The target is the chromosomal replication initiator DnaA C-terminal domain-containing protein from Mesorhizobium.

Target sequence: MKRVAEKSRPKRVATTLHAMIKQRGIPEWVRQIVRETCIEYGVPMVRVLGACRRAEVCLARYAAIYRVKHIRRRASAKKIGEWFGRDHTSVFFALARHAEITGRPSLTRYALVSCANPKRRPKPRKIR

Starting nanobody, numbered sequentially along the chain: QVQLVESGGGLVQPGGSLRLSCAASGITSRFYISGWYRQAPGKQRELVARSIMKSDTNYADSVKGRFTISRDNDKSTVYLQMNSLKPEDTAVYYCNIRIIRPFSSRGEESWGQGTQVTVSS

The two are predicted to dock like this:
Amino acid sequence: MKRVAEKSRPKRVATTLHAMIKQRGIPEWVRQIVRETCIEYGVPMVRVLGACRRAEVCLARYAAIYRVKHIRRRASAKKIGEWFGRDHTSVFFALARHAEITGRPSLTRYALVSCANPKRRPKPRKIR
Amino acid sequence: QVQLVESGGGLVQPGGSLRLSCAASGITSRFYISGWYRQAPGKQRELVARSIMKSDTNYADSVKGRFTISRDNDKSTVYLQMNSLKPEDTAVYYCNIRIIRPFSSRGEESWGQGTQVTVSS
Repeated sequence: MKRVAEKSRPKRVATTLHAMIKQRGIPEWVRQIVRETCIEYGVPMVRVLGACRRAEVCLARYAAIYRVKHIRRRASAKKIGEWFGRDHTSVFFALARHAEITGRPSLTRYALVSCANPKRRPKPRKIR
Repeated sequence: QVQLVESGGGLVQPGGSLRLSCAASGITSRFYISGWYRQAPGKQRELVARSIMKSDTNYADSVKGRFTISRDNDKSTVYLQMNSLKPEDTAVYYCNIRIIRPFSSRGEESWGQGTQVTVSS
């Protein structure tokens, strides 16, 4: 995935976790979810809130986004995107992808449409 | 390509314990779905335990509280600790690993050849 932030990256926000949190107005309860998720996944919080595209960081970001939406269902994809520095389409993808990976329920209409596709996790089969 | 070798199966009395191991080679990421499945004669293969990250671990209702899935990433090995075994746990047990990719729903999936667990009353 091409980094969209490359052409609009704020200089100050890209280099400090504290500045990103303050600028985006990230609530404490969201920061706690991100922190716990980053500990679990073994990745830095600054990278999850930043533009990093490494696989492990993306997976943690998807999990954190999903957990935020799970706790506060009324939070819009647009609002969550503001907290994570992502557009709402990226939030829908994260929600759908994490639900698919974990087998957890869909949390959005976009994610519901993706999860409603007949390609569910395959049933286990005997392999010789 | 990930290759899986299962061990630890055998014959055990009811109430006994066994620990199954699944040694994996070729894993290059700690982000994978690991699972244990079992198949008794004449029955469909069923999920026993499945884990991705600590907070995303699931068990079949019939084994909850008795079985524990775990892993050692340094040894690339997945375990199933089976306690309080019952005759209905008799089955061939299969290890399964699927590599998680952030942008694709299809990842490399591998299965072991299976190890027999027999619980004889």

All structures and outcomes here are computed predictions, not binding measurements.

According to the structural model, F31L+F103W+S104L leaves binding about the same. In CDR1, L31 still packs on target E56 and L59, trading Y41 for A55. In CDR3, W103 loses the contact with target F93, while L104 keeps a backbone hydrogen bond to target R97. The starting sequence remains the working design.

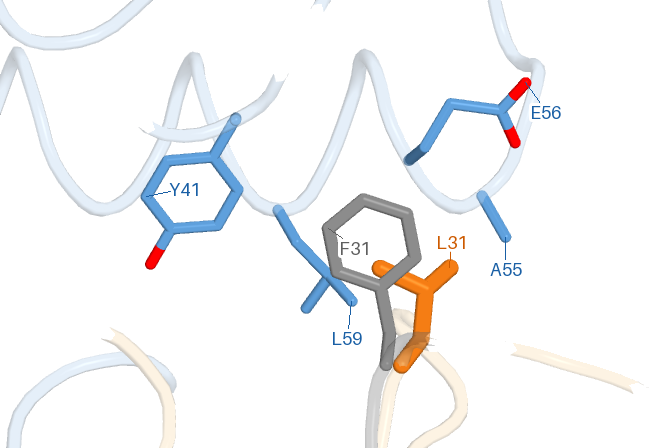
F31L beside target Y41, A55, E56 and L59, with the old side chain gray, the new one orange and target residues blue. The close-ups each come from a single predicted structure, whose polar contacts are dashed; some don't hold up in repeat predictions, and the text doesn't count them.

Predicted affinity following I52F+F103P+S104Y turns out much higher. In CDR2, I52 packs only on target T102, whereas F52 also reaches Y41 and I101. P103 exchanges packing on target F93 for a backbone hydrogen bond to R97. Y104 gives up its own bond to R97 but hydrogen-bonds to the backbone of target P118 and packs on P118 and K119. The two new aromatic rings probably help by covering more surface, and all three replacements enter the working design.

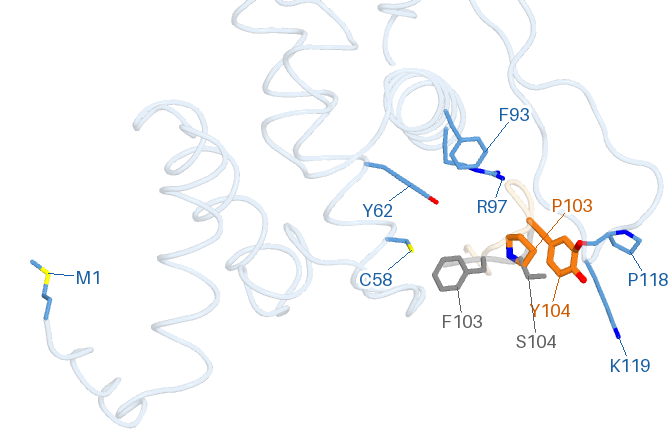
F103P and S104Y near target F93, R97, P118 and K119.

The computed annotation for R30Y+S55A is strongly affinity-reducing. Binder R30 hydrogen-bonds to the backbone of target Y41, but Y30 finds no lasting partner. A55 keeps a backbone bond to target R104 and loses both of serine's bonds to E40. The binder shifts, perhaps because two neighboring anchors go at once, and the variant is dropped.

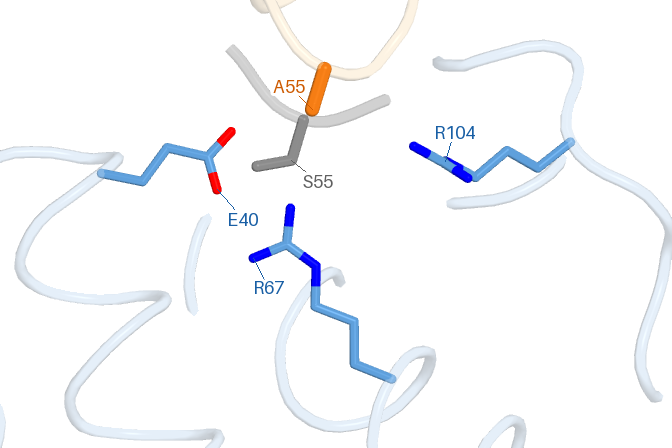
S55A near target E40, R67 and R104.

F31V+R50Y+Y104R leaves the nanobody a much weaker predicted binder, with no reliable placement on the target. It shrinks the side chain packed on target Y41, E56 and L59, and removes the tyrosine lying against target P118 and K119. Binder R50 only grazes the target beforehand. With no new contacts to read, the cause stays uncertain, and the working design stands.

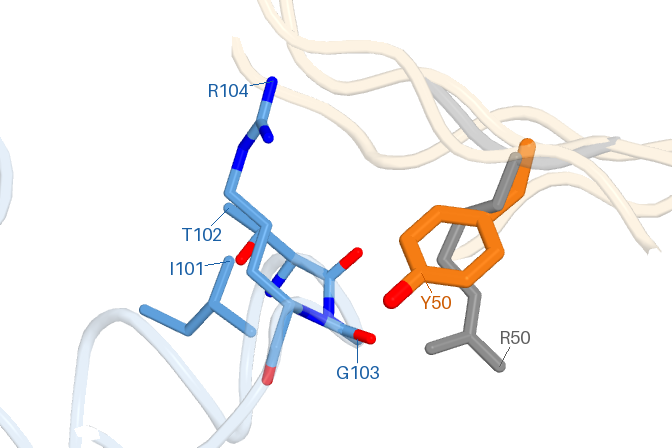
R50Y laid onto the earlier pose, near target I101, T102 and G103.

According to the model, F31D+F52Q sharply decreases binding, and no trustworthy complex forms. Both phenylalanines pack on target Y41, with F31 also covering L59 and F52 covering I101. Polar groups are probably poor substitutes on this oily surface, and D31 would put a negative charge near target E56. Both rings stay.

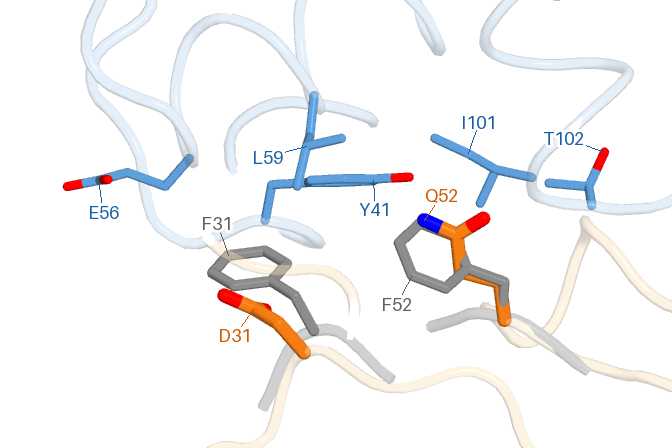
F31D and F52Q laid onto the earlier pose, near target Y41, E56, L59 and I101.

Predicted affinity following I33V+D56E+S105P is essentially unchanged. V33 packs on target I101 as isoleucine does, and E56 preserves aspartate's salt bridges to target R67 and R104 and its hydrogen bond to H98. P105 swaps a hydrogen bond to target E100 for a backbone bond to R97. The main chemistry survives, but the variant is not adopted.

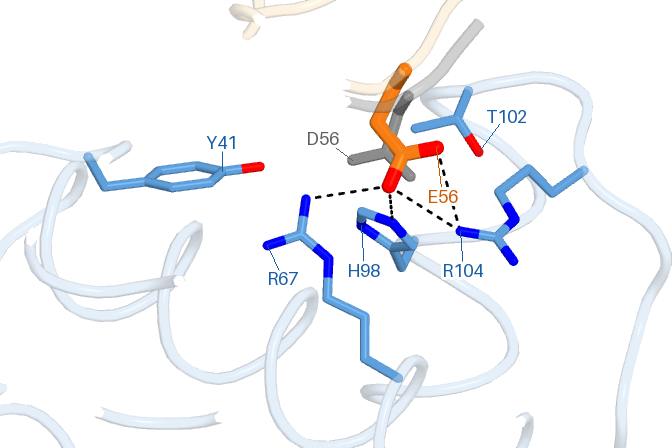
D56E near target R67, H98, T102 and R104.

D56F+S105Y is annotated by the model as strongly affinity-reducing. F56 packs on target R67, H98, T102 and R104, but cannot form aspartate's salt bridges. Y105 leaves target E100 for Y62, R97 and I101, and the binder moves. Added packing apparently cannot repay the lost charge pairing, although the tyrosine may share the blame. Neither is kept.

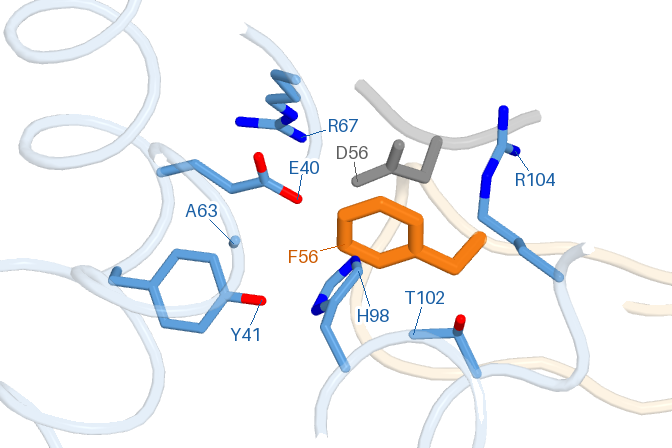
D56F near target R67, H98, T102 and R104.

F52R+S55G makes the nanobody a far weaker binder in the prediction, which settles on no dependable pose. Arginine puts a charge where F52 packs on target Y41, I101 and T102. Glycine removes the hydroxyl that bonds to target E40 and may loosen CDR2. Either could be responsible, and both are discarded.

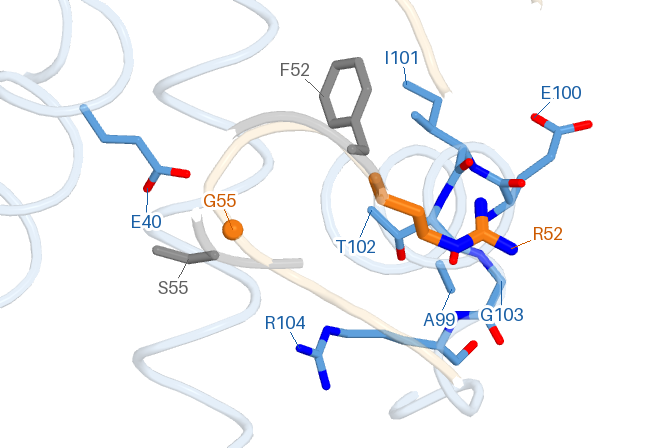
F52R and S55G laid onto the earlier pose, near target E40, I101, T102 and R104.

In the structural model, R30Y+I100W+P103Q greatly decreases binding. Y30 again loses the bond to target Y41. W100 keeps contact with target I101 but leaves L59 for R97 and E100, while Q103 only brushes R97, to which the proline backbone bonds. The pose shifts, possibly to accommodate tryptophan's bulk, and the working design is retained.

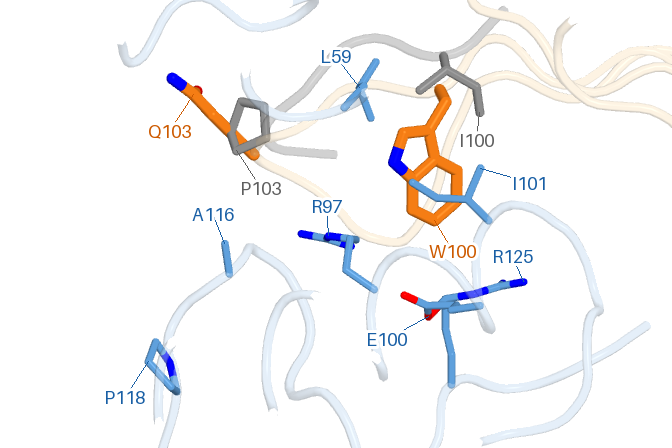
I100W and P103Q near target L59, R97, E100 and I101.

Computed affinity following D56E+N58S+Y104R comes out lower. E56 keeps both salt bridges, but S58 loses asparagine's hydrogen bonds to the backbone of target T102 and G103. The arginine at binder position 104 abandons target P118 and K119, and its charge probably suits this basic stretch poorly. Since D56E is tolerated in an earlier round, suspicion falls on the other two. The set is dropped.

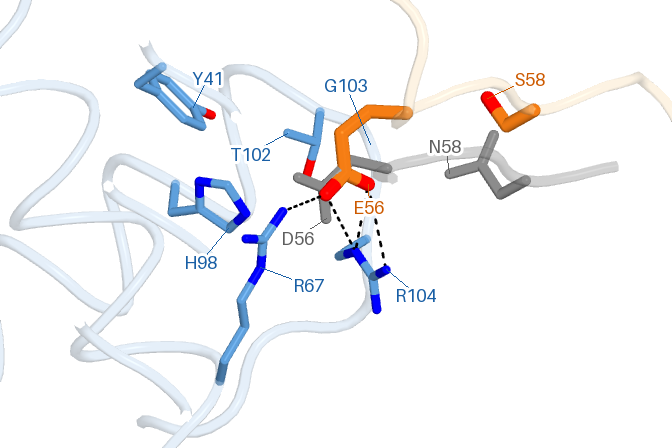
D56E and N58S near target R67, T102, G103 and R104.

The predicted annotation for N58K+P103D is roughly affinity-neutral. D103 retains the backbone bond to target R97, which needs no particular side chain. K58 loses asparagine's bonds to target T102 and G103, while binder R50, M53 and R101 pick up contacts. Those asparagine bonds therefore look dispensable, though the working design stays as it is.

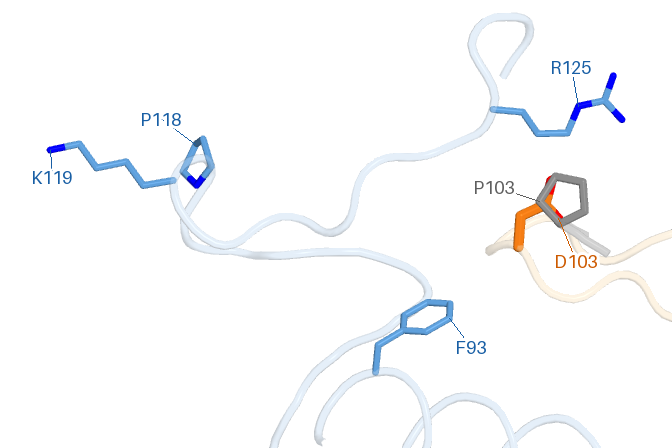
P103D near target F93, P118 and K119.

F52I+K54R yields a much weaker predicted binder that cannot be placed with confidence. It removes the ring spanning target Y41, I101 and T102 and alters the lysine packed on target E40. The starting design does dock with I52, so the smaller side chain alone may not explain the result. Neither replacement is kept.

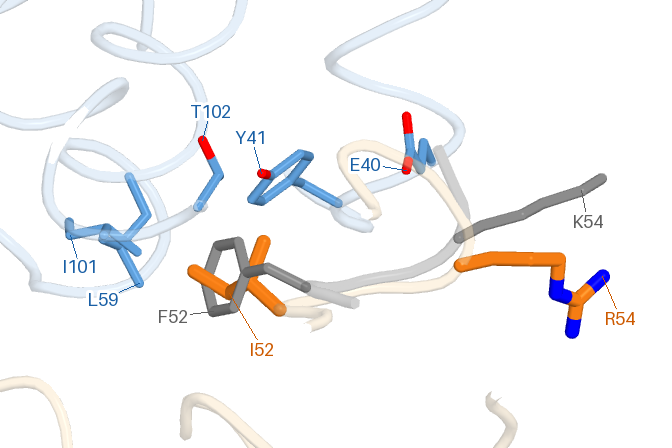
F52I and K54R near target E40, Y41, I101 and T102.

According to the model, F31K+M53L+T57D decreases binding steeply, again without a credible pose. Binder F31 and M53 both pack on target Y41, whereas T57 hardly reaches target R104. A charge in place of the F31 ring is a plausible cause, but is not isolated here. The variant is set aside.

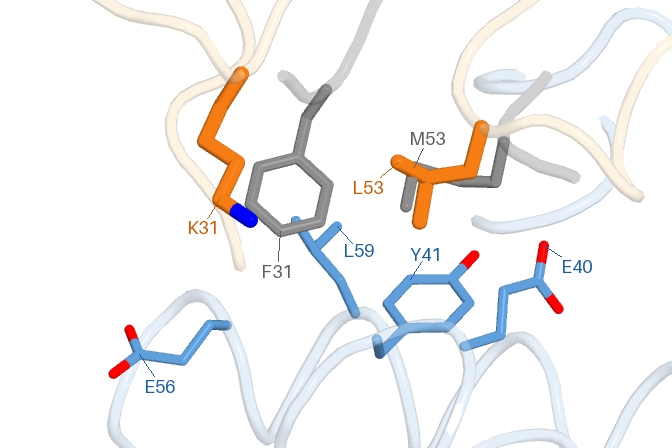
F31K and M53L near target Y41, E56 and L59.

Modelled affinity following S55Y+N58I turns out higher. Y55 keeps the backbone bonds to target E40 and R104, and packs on E40 in place of serine's side-chain hydrogen bond. I58 likewise trades hydrogen bonds for packing on target G103. Binder R50 now bonds to the backbone of target E100 and I101 and packs on T102. CDR2 seems to fit more closely, and both replacements join the working design.

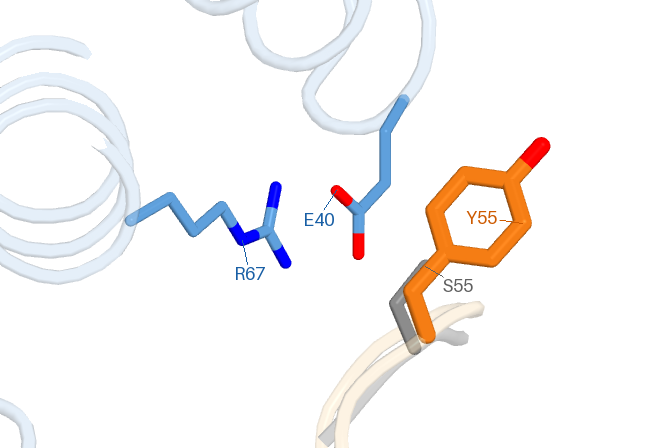
S55Y near target E40 and R67.

I33L+Y55S carries a computed annotation of affinity-reducing. L33 scarcely reaches target I101, on which isoleucine packs. S55 regains its hydrogen bond to target E40 but loses the ring's packing, the pose shifts, and binder R50 lets go of target E100, I101 and T102. This fits a benefit from Y55, although L33 confounds the comparison. The working design holds.

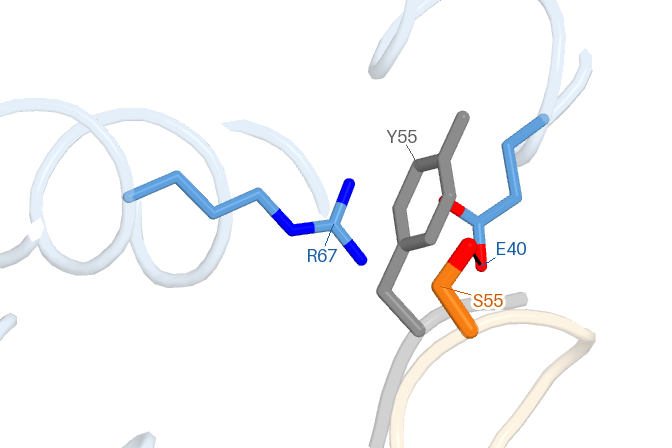
Y55S near target E40 and R67, with the old binder laid onto the new pose.

P102S+S105I leaves the nanobody a stronger predicted binder. S102 gives up proline's packing on target A55 and L59 and makes a backbone bond to R97, while binder P103 now packs on target A55, C58 and Y62. I105 keeps its backbone bond to target R97 and adds packing on P118. Removing one of two adjacent prolines may let CDR3 settle better, and both replacements are carried forward.

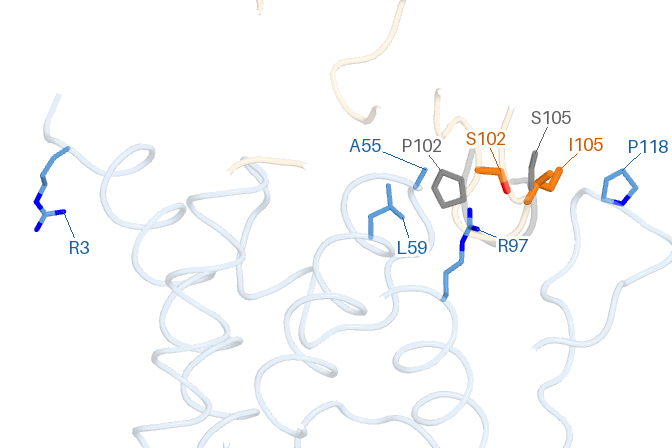
P102S and S105I near target A55, L59, R97 and P118.

The model has R50T+F52I decreasing binding by a wide margin. Both positions lose their hold on the target's E100 to T102 stretch and contact target R104 instead, with position 52 also leaving Y41. The binder slides, pulling its F31 off target E56 and L59. The two larger side chains probably help hold it in register, so they stay.

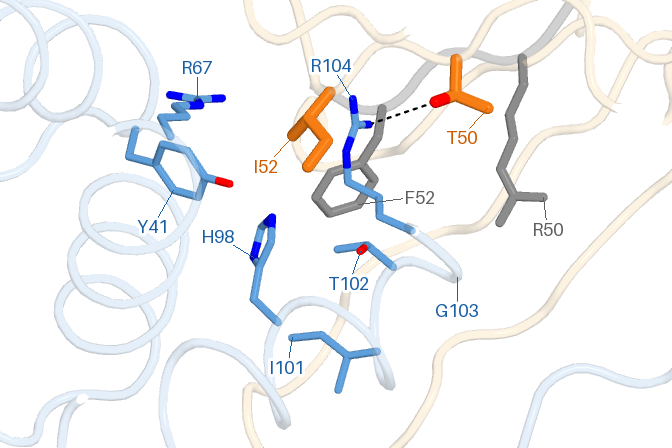
R50T and F52I near target Y41, I101, T102 and R104.

Expected affinity following I33F+Y104I is much lower. F33 makes only glancing contact with target I101. Binder Y104, by now packed on target F93 and K119 through P122, gives way to an isoleucine that merely skims F93 and R97, and binder I105 loses target P118. Losing this broad contact likely matters, though F33 may contribute. The variant is rejected.

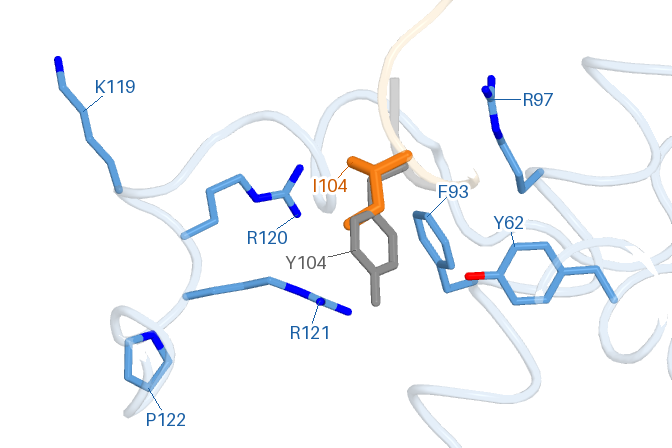
Y104I near target F93, R97 and K119 through P122.

The best design overall carries I52F+S55Y+N58I+P102S+F103P+S104Y+S105I. It is predicted to bind far better than the start, with a confidently modelled interface.

Final sequence: QVQLVESGGGLVQPGGSLRLSCAASGITSRFYISGWYRQAPGKQRELVARSFMKYDTIYADSVKGRFTISRDNDKSTVYLQMNSLKPEDTAVYYCNIRIIRSPYIRGEESWGQGTQVTVSS

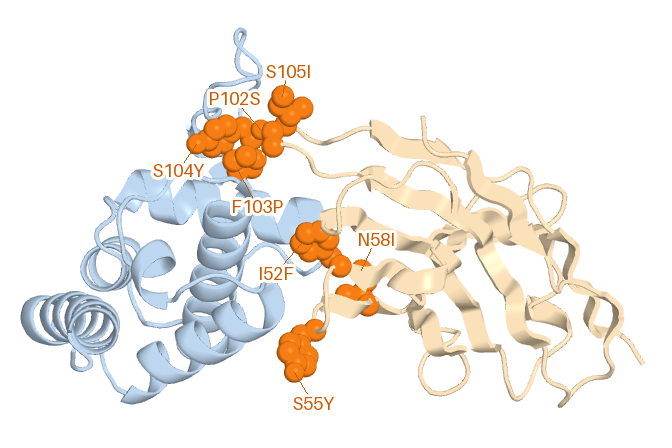
The final complex, with the target pale blue, the binder pale orange and side chains that differ from the start as orange spheres.

The predictions favor hydrophobic packing on target Y41, L59 and I101, supplied by phenylalanine at binder 52, phenylalanine or leucine at 31, isoleucine or valine at 33, and isoleucine at 100. Around this patch they favor an acid at binder 56 facing target R67 and R104, arginines at 30 and 50 reaching the target backbone, and Y55 and I58 packing on target E40 and G103. In CDR3, they favor backbone bonds to target R97 from S102, P103 and I105, with Y104 spread across target F93 and the K119 to P122 loop.

Because replacements come in groups, each preference is an inference. The predictions argue against charged or polar side chains at binder 31 and 52, against giving up the ring at 52 or 104 or the acid at 56, and against added bulk at 33 or 100.